# Editing a nanobody against a DUF3253 protein

The target is a DUF3253 domain-containing protein from Christiangramia, possibly just one domain of it.

Target sequence: MKDEHLEIKGLIEEISDQRKSNDSSFCPSEIARIYFDENWRDGMDMVRIVADELVKENKLITLQNGVLIQDLPSEAKGPIRLKRKD

Starting nanobody (VHH), 112 residues: EVQLVESGGGLVQAGGSLRLSCVASGITFGIIFMAWYRQPPGNERDWVATIRIIGTRYADSVKGRFTVSRDNAKNTLYLQMNSLEPEDTATYYCWDKVRPIWGQGTLVTVSS

Structure prediction before any mutation:
Amino acid sequence: MKDEHLEIKGLIEEISDQRKSNDSSFCPSEIARIYFDENWRDGMDMVRIVADELVKENKLITLQNGVLIQDLPSEAKGPIRLKRKD
Amino acid sequence: EVQLVESGGGLVQAGGSLRLSCVASGITFGIIFMAWYRQPPGNERDWVATIRIIGTRYADSVKGRFTVSRDNAKNTLYLQMNSLEPEDTATYYCWDKVRPIWGQGTLVTVSS
Repeated sequence: MKDEHLEIKGLIEEISDQRKSNDSSFCPSEIARIYFDENWRDGMDMVRIVADELVKENKLITLQNGVLIQDLPSEAKGPIRLKRKD
Repeated sequence: EVQLVESGGGLVQAGGSLRLSCVASGITFGIIFMAWYRQPPGNERDWVATIRIIGTRYADSVKGRFTVSRDNAKNTLYLQMNSLEPEDTATYYCWDKVRPIWGQGTLVTVSS
């Protein structure tokens, strides 16, 4: 878990940085598909939990229906998107 | 833009050694999930080894002879190949799972 946490956190940081030039958000499922492959649905909760840390560090924001929300990724109900905080 | 450039291939006698390099430009976090593959002449690409933050894995055919390593300061992935056999003859590719992207490949020829 600690090692998976570091890998998932690094993936989120890398993807968010790659998307900054287009001001693009991404779904947590994109990270889950990279890390967990076919088992990505089982990994969604972990991705959201790791994303919480980046939100708390002011590196990431959470969007729902195109709107910034204050809930942490792991607390939000339903689909969300993540985006680098600029 | 992430780019992968392999080097270090060449002709080597059976029993010899080579070290391949894969330089990854444009990576921000460092090497997270990369792999080496090889394509023998006239065949499909075969998995050789994987490096992740949490460790490494090897195909059975290379275990004990090949070692993958990284230098995150140089964004470089290495493949140390020892006890080479003619069956190791192939174009070796590095692969980054995160983008995903492939390198251009480097040819290794092992002669008897």

Numbering runs sequentially along each chain, not by an antibody scheme. All structures and binding effects here are computed, and none is measured at the bench.

The site is mostly helical and rich in acidic residues: target D3, E7, E13, E14 and D17, plus D37 in a loop. Target L6, L11, I15, I34 and Y35 offer nonpolar surface, alongside G10, Q18 and R33.

In the starting binder, CDR1 places T28 at target E14 and D17, F29 at G10, E13 and E14, and I32 against G10 and L11. In CDR2, R52 forms a salt bridge with target E7 and a hydrogen bond with Y35, while I53 and I54 make backbone hydrogen bonds to E7. In CDR3, K97 pairs with target D37, V98 rests on L11 and R99 pairs with E14.

Every edit is made to the binder. Each variant is built on the current lead, initially the starting design, and compared with it.

## I32L and R52S

Problem: Can the I32L, R52S variant be expected to out-bind the current lead?

Solution: No, it is predicted to fall short, and both edits are dropped. The variant has no reliable placement on the target. Leucine reshapes the CDR1 side chain lying against target G10 and L11, while serine lacks the length and charge that let binder R52 pair with target E7. Either change could be responsible.

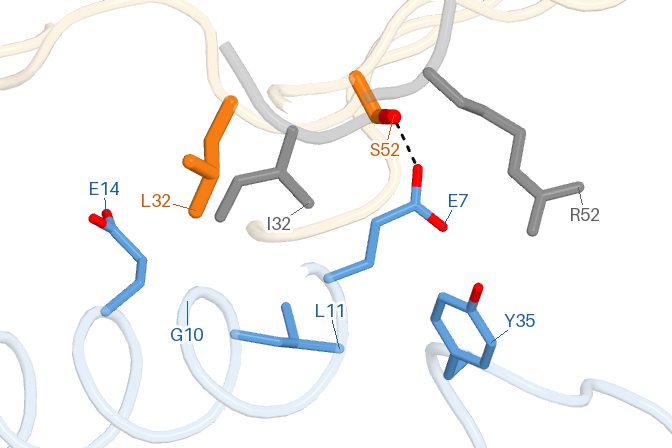
I32L and R52S near target E7, G10, L11, E14 and Y35, with old side chains gray, new ones orange and target residues blue. These views use one predicted model apiece and draw its polar contacts as dashes; the description keeps to bonds found in a majority of the models.

## T28S and I32L

Problem: Is the T28S, I32L variant predicted to bind less well than the current lead?

Solution: No, about as well, so the lead stays. Binder S28 only grazes target D17, losing threonine's hydrogen bonds to E14 and D17. Binder L32 just brushes target G10 and leaves L11. These thinner contacts do not explain the tie, but tolerance of leucine here casts suspicion on R52S in the previous variant.

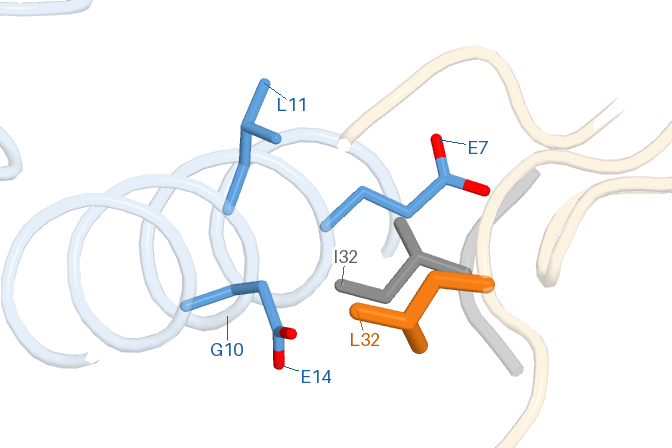
I32L beside target E7, G10, L11 and E14.

## F29S and R52K

Problem: With F29S and R52K, does the modelled binder still hold onto the target as well as before?

Solution: No, it is predicted to hold on less well, and neither edit is kept. No dependable binding geometry emerges. Serine removes the CDR1 ring that covers target G10 and E13. Lysine keeps the positive charge near target E7 but has fewer hydrogen-bond donors than arginine. This pair cannot separate the two effects.

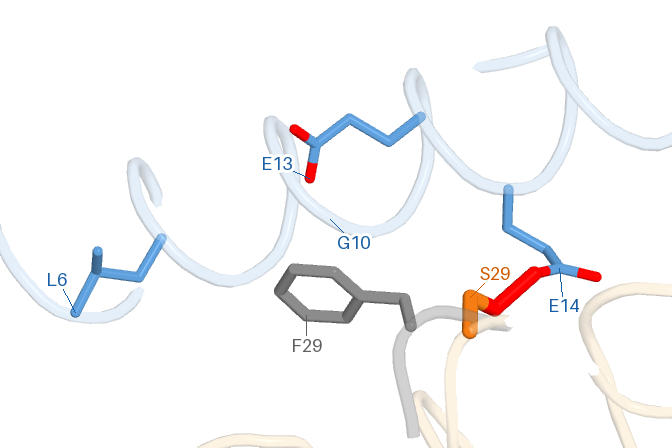
F29S beside target L6, G10, E13 and E14.

## T28N and F29G

Problem: True or false: with T28N and F29G, predicted binding falls below that of the current lead.

Solution: True, it is computed to bind less well, and the lead is unchanged. The complex is too uncertain to assign contacts. Asparagine alters the binder side chain that hydrogen-bonds to target D17, while glycine removes the ring at 29 and may loosen CDR1. Both losing variants at 29 lack that ring, which suggests it helps in this pose, though each carries a second edit.

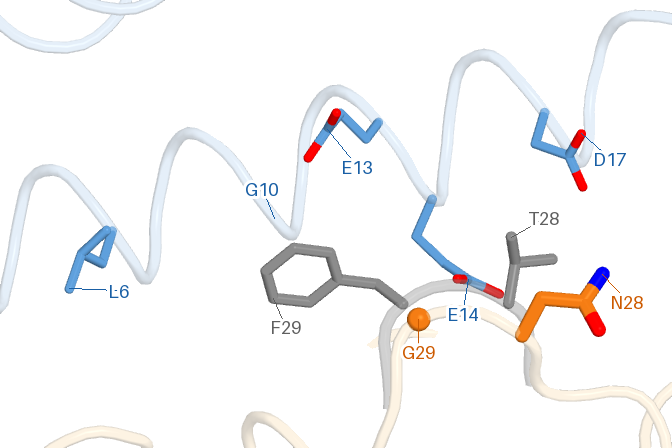
F29G and T28N, laid onto the earlier design's pose, near target L6, G10, E13, E14 and D17.

## G30R and V98T

Problem: Can the G30R, V98T variant out-bind the current lead in the prediction?

Solution: Yes, by a large predicted margin, and it becomes the current lead. Binder G30 has no steady contact, whereas R30 lies against target E14 and forms salt bridges with E14 and D17. These acids sit about a helical turn apart, within reach of one arginine. In CDR3, threonine keeps valine's branched shape but adds a hydroxyl, trading packing on target L11 for a hydrogen bond to Q18.

The pose also shifts. Binder T28 loses its contacts, while binder I32, F33 and K97 gain packing on target E14, Y35 and I34, respectively. The credit belongs to the pair of edits.

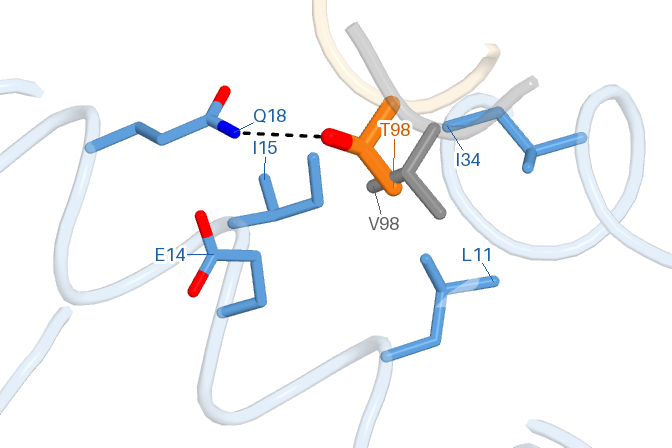
V98T among target L11, E14, I15, Q18 and I34.

## R52D and I54V

Problem: Is the R52D, I54V variant expected to bind less well than the current lead?

Solution: Yes, far less well by prediction, and it is discarded. It finds no convincing pose. Aspartate replaces the binder's salt bridge to target E7 with a like charge, which probably repels. Valine shortens the CDR2 side chain that covers target D3, L6 and E7, and may add to the loss.

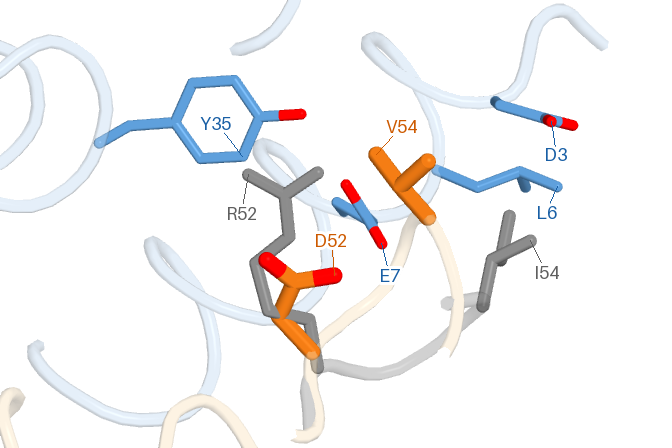
I54V and R52D, laid onto the earlier design's pose, near target D3, L6, E7 and Y35.

## I32D and G55P

Problem: Is the I32D, G55P variant predicted to hold onto the target as well as the current lead does?

Solution: No, its predicted hold is much weaker, so the lead stands. Its position on the target is uncertain. Binder I32 lies against target L11 and E14, where aspartate would put a negative charge beside both a nonpolar side chain and an acid. Proline at 55, on the edge of target E7, removes a backbone NH and restricts CDR2. Both are plausible causes.

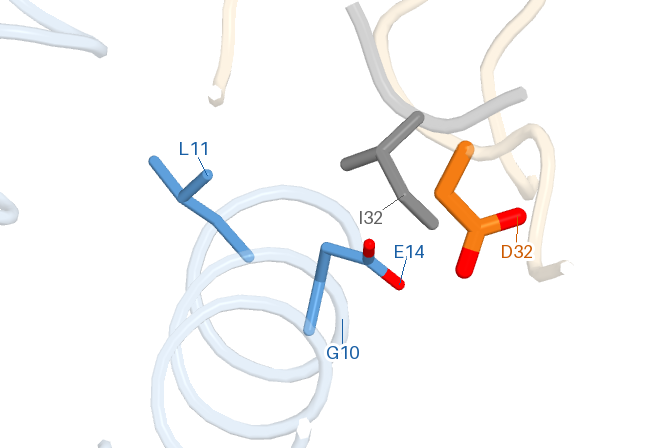
I32D beside target G10, L11 and E14.

## T98W

Problem: True or false: with T98W, the binder is no longer expected to bind as well as the current lead.

Solution: True, predicted binding drops sharply, and threonine stays. No trustworthy pose remains. Tryptophan removes the hydroxyl that bonds to target Q18, and its large ring system probably does not fit between CDR3 and the target surface.

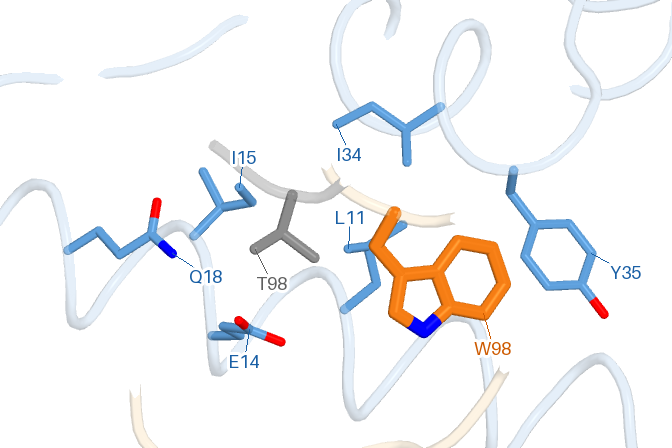
T98W among target L11, E14, I15, Q18, I34 and Y35.

## I54T and T98R

Problem: Can the I54T, T98R variant be expected to out-bind the current lead?

Solution: No, it is predicted to fall far short, with no settled pose, and is set aside. Threonine offers less nonpolar surface to target L6 than binder I54 does. Arginine might seem suited to an acidic target, but at 98 it replaces a compact partner for target Q18. As with tryptophan, crowding is a reasonable inference, although I54T clouds the comparison.

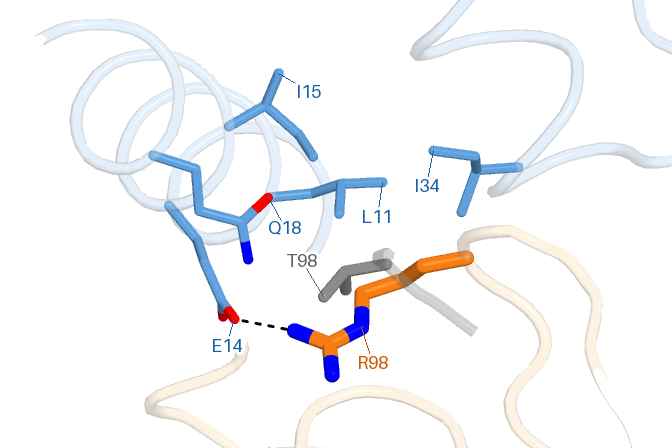
T98R among target L11, E14, I15, Q18 and I34.

## R30Y

Problem: Does the R30Y variant bind less well than the current lead in the model?

Solution: Yes, it is predicted to bind less well, so arginine stays. Binder Y30 merely skims target E14, and the salt bridges to E14 and D17 vanish, along with binder I32's packing on E14. New hydrogen bonds from binder R52 to target Y35 and binder I53 to target E7 do not compensate. This single edit suggests that position 30 needs positive charge, beyond mere bulk.

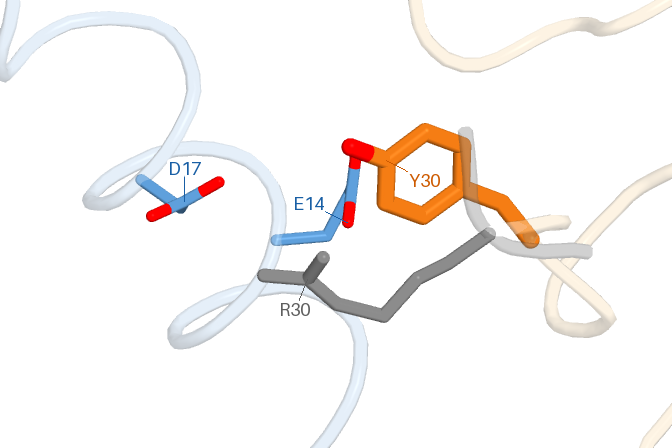
R30Y beside target E14 and D17.

## G55S

Problem: With G55S, does the modelled binder still hold onto the target as well as before?

Solution: Yes, and it is predicted to hold on better, making it the current lead. Binder G55 hardly reaches target E7, but S55 hydrogen-bonds to it through both backbone and side chain. A small hydroxyl donor suits a carboxylate, which likely explains the gain. Meanwhile, binder R52 exchanges its E7 salt bridge for a hydrogen bond to the backbone of target Y35, and binder F33 gains packing on target I34.

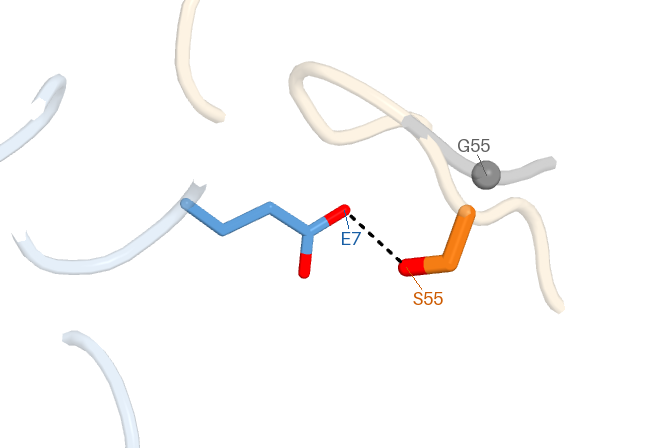
G55S beside target E7.

## R52Y

Problem: True or false: with R52Y, predicted binding no longer matches that of the current lead.

Solution: True, it is computed to bind less well, and the edit is dropped. Tyrosine still lies against target E7 and Y35, but loses the bond to the Y35 backbone. Binder F33 leaves target I34 and picks up E7 and L11, while binder I32 loses target L11. A rigid, neutral ring may suit this spot beside an acid less well than a flexible, positive side chain.

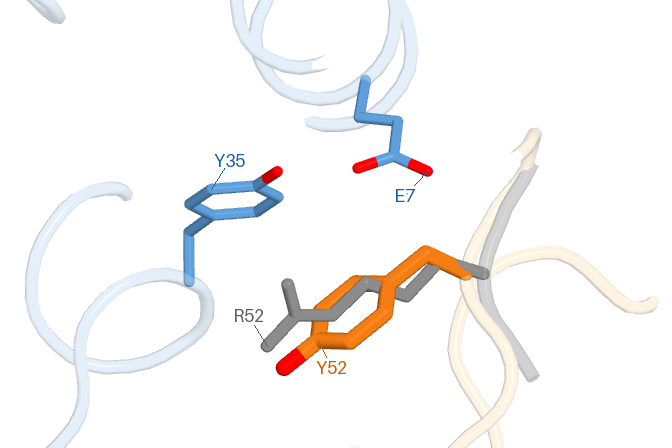
R52Y beside target E7 and Y35.

## R30A and F33V

Problem: Can the R30A, F33V variant out-bind the current lead in the prediction?

Solution: No, it is predicted to trail by a wide margin, and neither edit is kept. Binder A30 makes no steady contact, giving up the salt bridges to target E14 and D17. Binder V33 only grazes target I34 and Y35, which phenylalanine's ring covers. Binder R99 also loses its packing on target Q18. Removing charge pairing and nonpolar packing together probably accounts for the size of the loss.

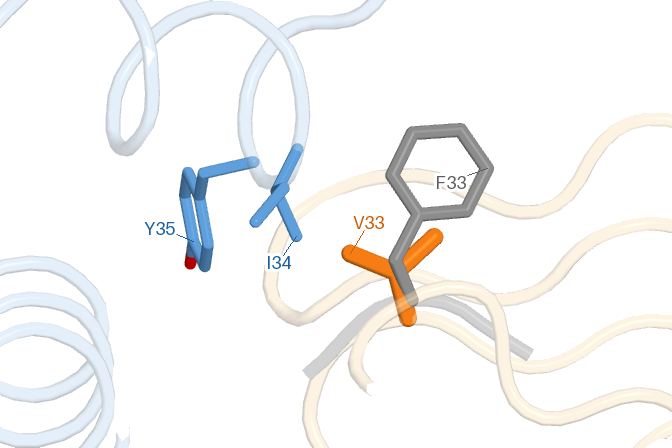
F33V beside target I34 and Y35, with the old binder laid onto the new pose.

## S55N

Problem: Is the S55N variant predicted to bind less well than the current lead?

Solution: No, about as well, and serine remains. Asparagine preserves the backbone and side-chain hydrogen bonds to target E7, so either small polar donor seems to serve. Binder R52 switches from the backbone of target Y35 back to a salt bridge with E7, with no clear net effect.

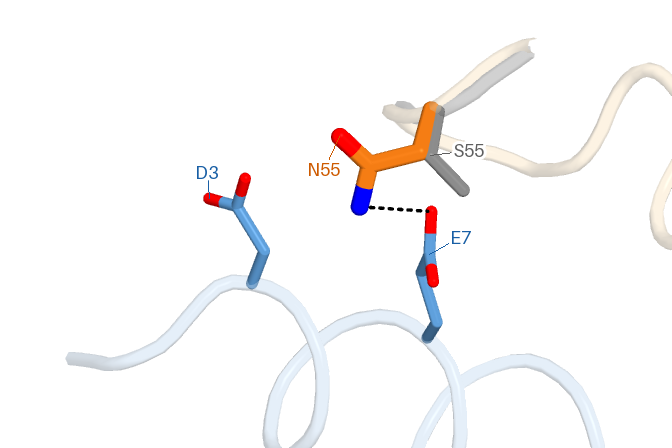
S55N beside target D3 and E7.

## R52K and I53Q

Problem: Is the R52K, I53Q variant expected to hold onto the target as well as the current lead does?

Solution: Yes, and better still by prediction, so it becomes the current lead. Binder K52 keeps the packing on target E7 and Y35 but loses the bond to the Y35 backbone. Where binder I53 rests on target E7 and G10, Q53 only brushes L6, E7 and G10. Binder I32 gains packing on target G10.

These contacts do not clearly explain the gain, and neither edit is isolated. R52K also appears in the losing variant with F29S, so its effect may depend on the pose and the accompanying edit.

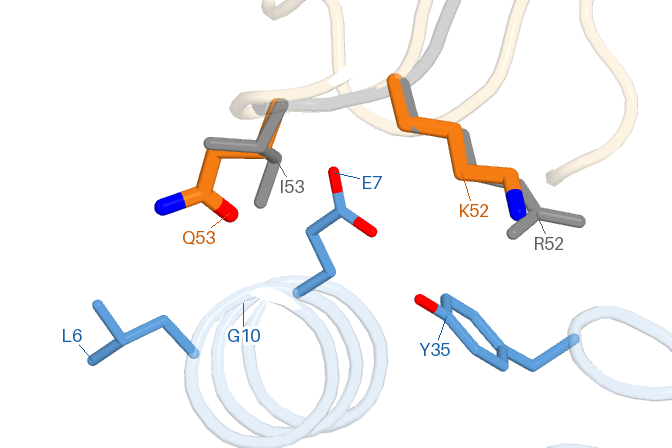
R52K and I53Q near target L6, E7, G10 and Y35.

## F33G and R99G

Problem: True or false: with F33G and R99G, the binder is no longer expected to bind as well as the current lead.

Solution: True, predicted binding is far weaker, and the lead stands. The variant cannot be placed with confidence. The edits remove the CDR1 ring on target I34 and Y35, and the CDR3 arginine that pairs with target E14 and rests on Q18. Glycines may also loosen both loops.

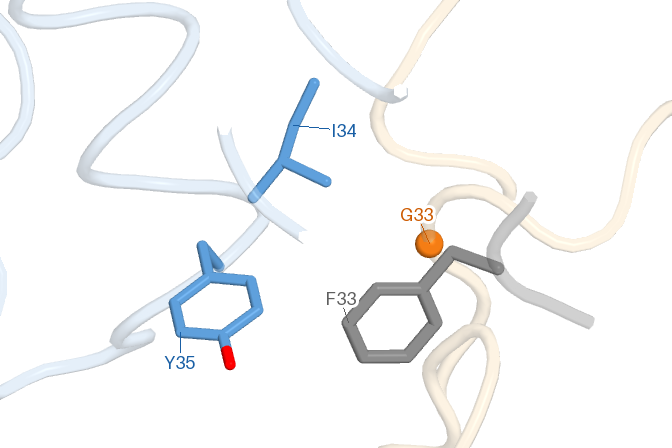
F33G beside target I34 and Y35.

## R30E and Q53P

Problem: Can the R30E, Q53P variant be expected to out-bind the current lead?

Solution: No, it is predicted to fall far short and is discarded. Binder E30 has no steady contact, consistent with repulsion from target E14 and D17. Binder P53 rests on target E7, but may constrain CDR2. CDR1 contacts change too: binder I32 loses target G10, L11 and E14, while binder I31 picks up G10 and binder F33 gains E7 and L11. Charge reversal is a likely contributor, though proline's share is unknown.

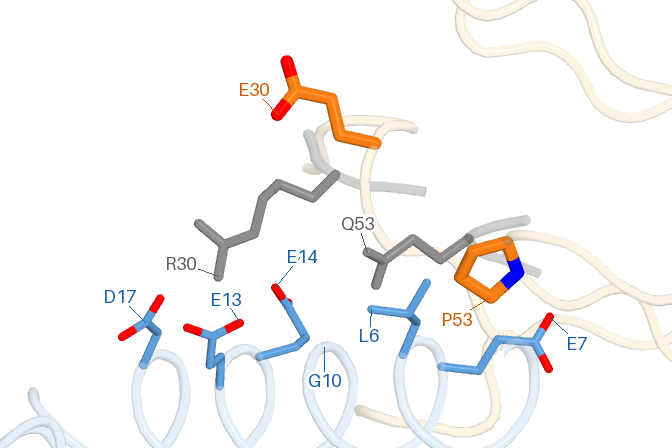
R30E and Q53P near target L6, E7, G10, E13, E14 and D17.

## What this target wants from a binder

The best design overall carries G30R, R52K, I53Q, G55S and V98T. It is predicted to bind far better than the starting design, with a confidently modelled interface.

Final sequence: EVQLVESGGGLVQAGGSLRLSCVASGITFRIIFMAWYRQPPGNERDWVATIKQISTRYADSVKGRFTVSRDNAKNTLYLQMNSLEPEDTATYYCWDKTRPIWGQGTLVTVSS

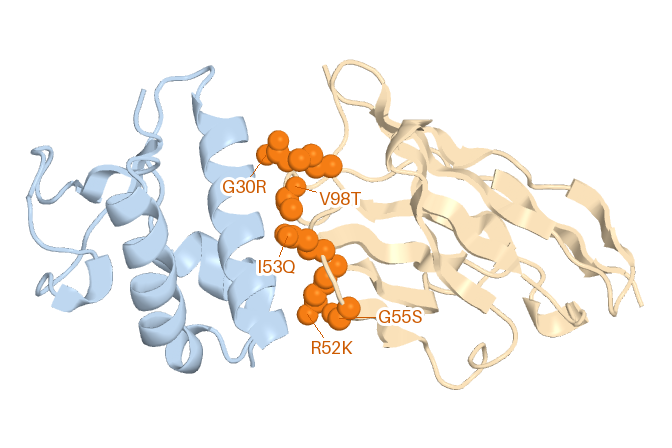
The whole final complex, with the target pale blue, the binder pale orange and side chains that differ from the start as orange spheres.

The predictions favor positive side chains facing the target's acids: binder R30 at target E14 and D17, binder R99 at target E14, and binder K97 at target D37. Of these, only R30 is tested by a single edit. Nonpolar packing fills out the interface, with binder I32 on target G10, L11 and E14, binder F33 on target I34 and Y35, and binder I54 on target D3, L6 and E7.

Compact polar residues are favored at two binder positions. Serine or asparagine at 55 donates hydrogen bonds to target E7, and threonine at 98 bonds to target Q18 while resting on L11 and E14. Binder position 52 appears to suit a long, flexible, positive side chain against target E7 and Y35, with lysine alongside Q53 in the best design.

The predictions argue against bulk at binder position 98 and tyrosine at 30 or 52. On the weaker evidence of paired edits, they also disfavor acids at 30, 32 or 52, proline at 53 or 55, and smaller side chains at 33, 54 or 99.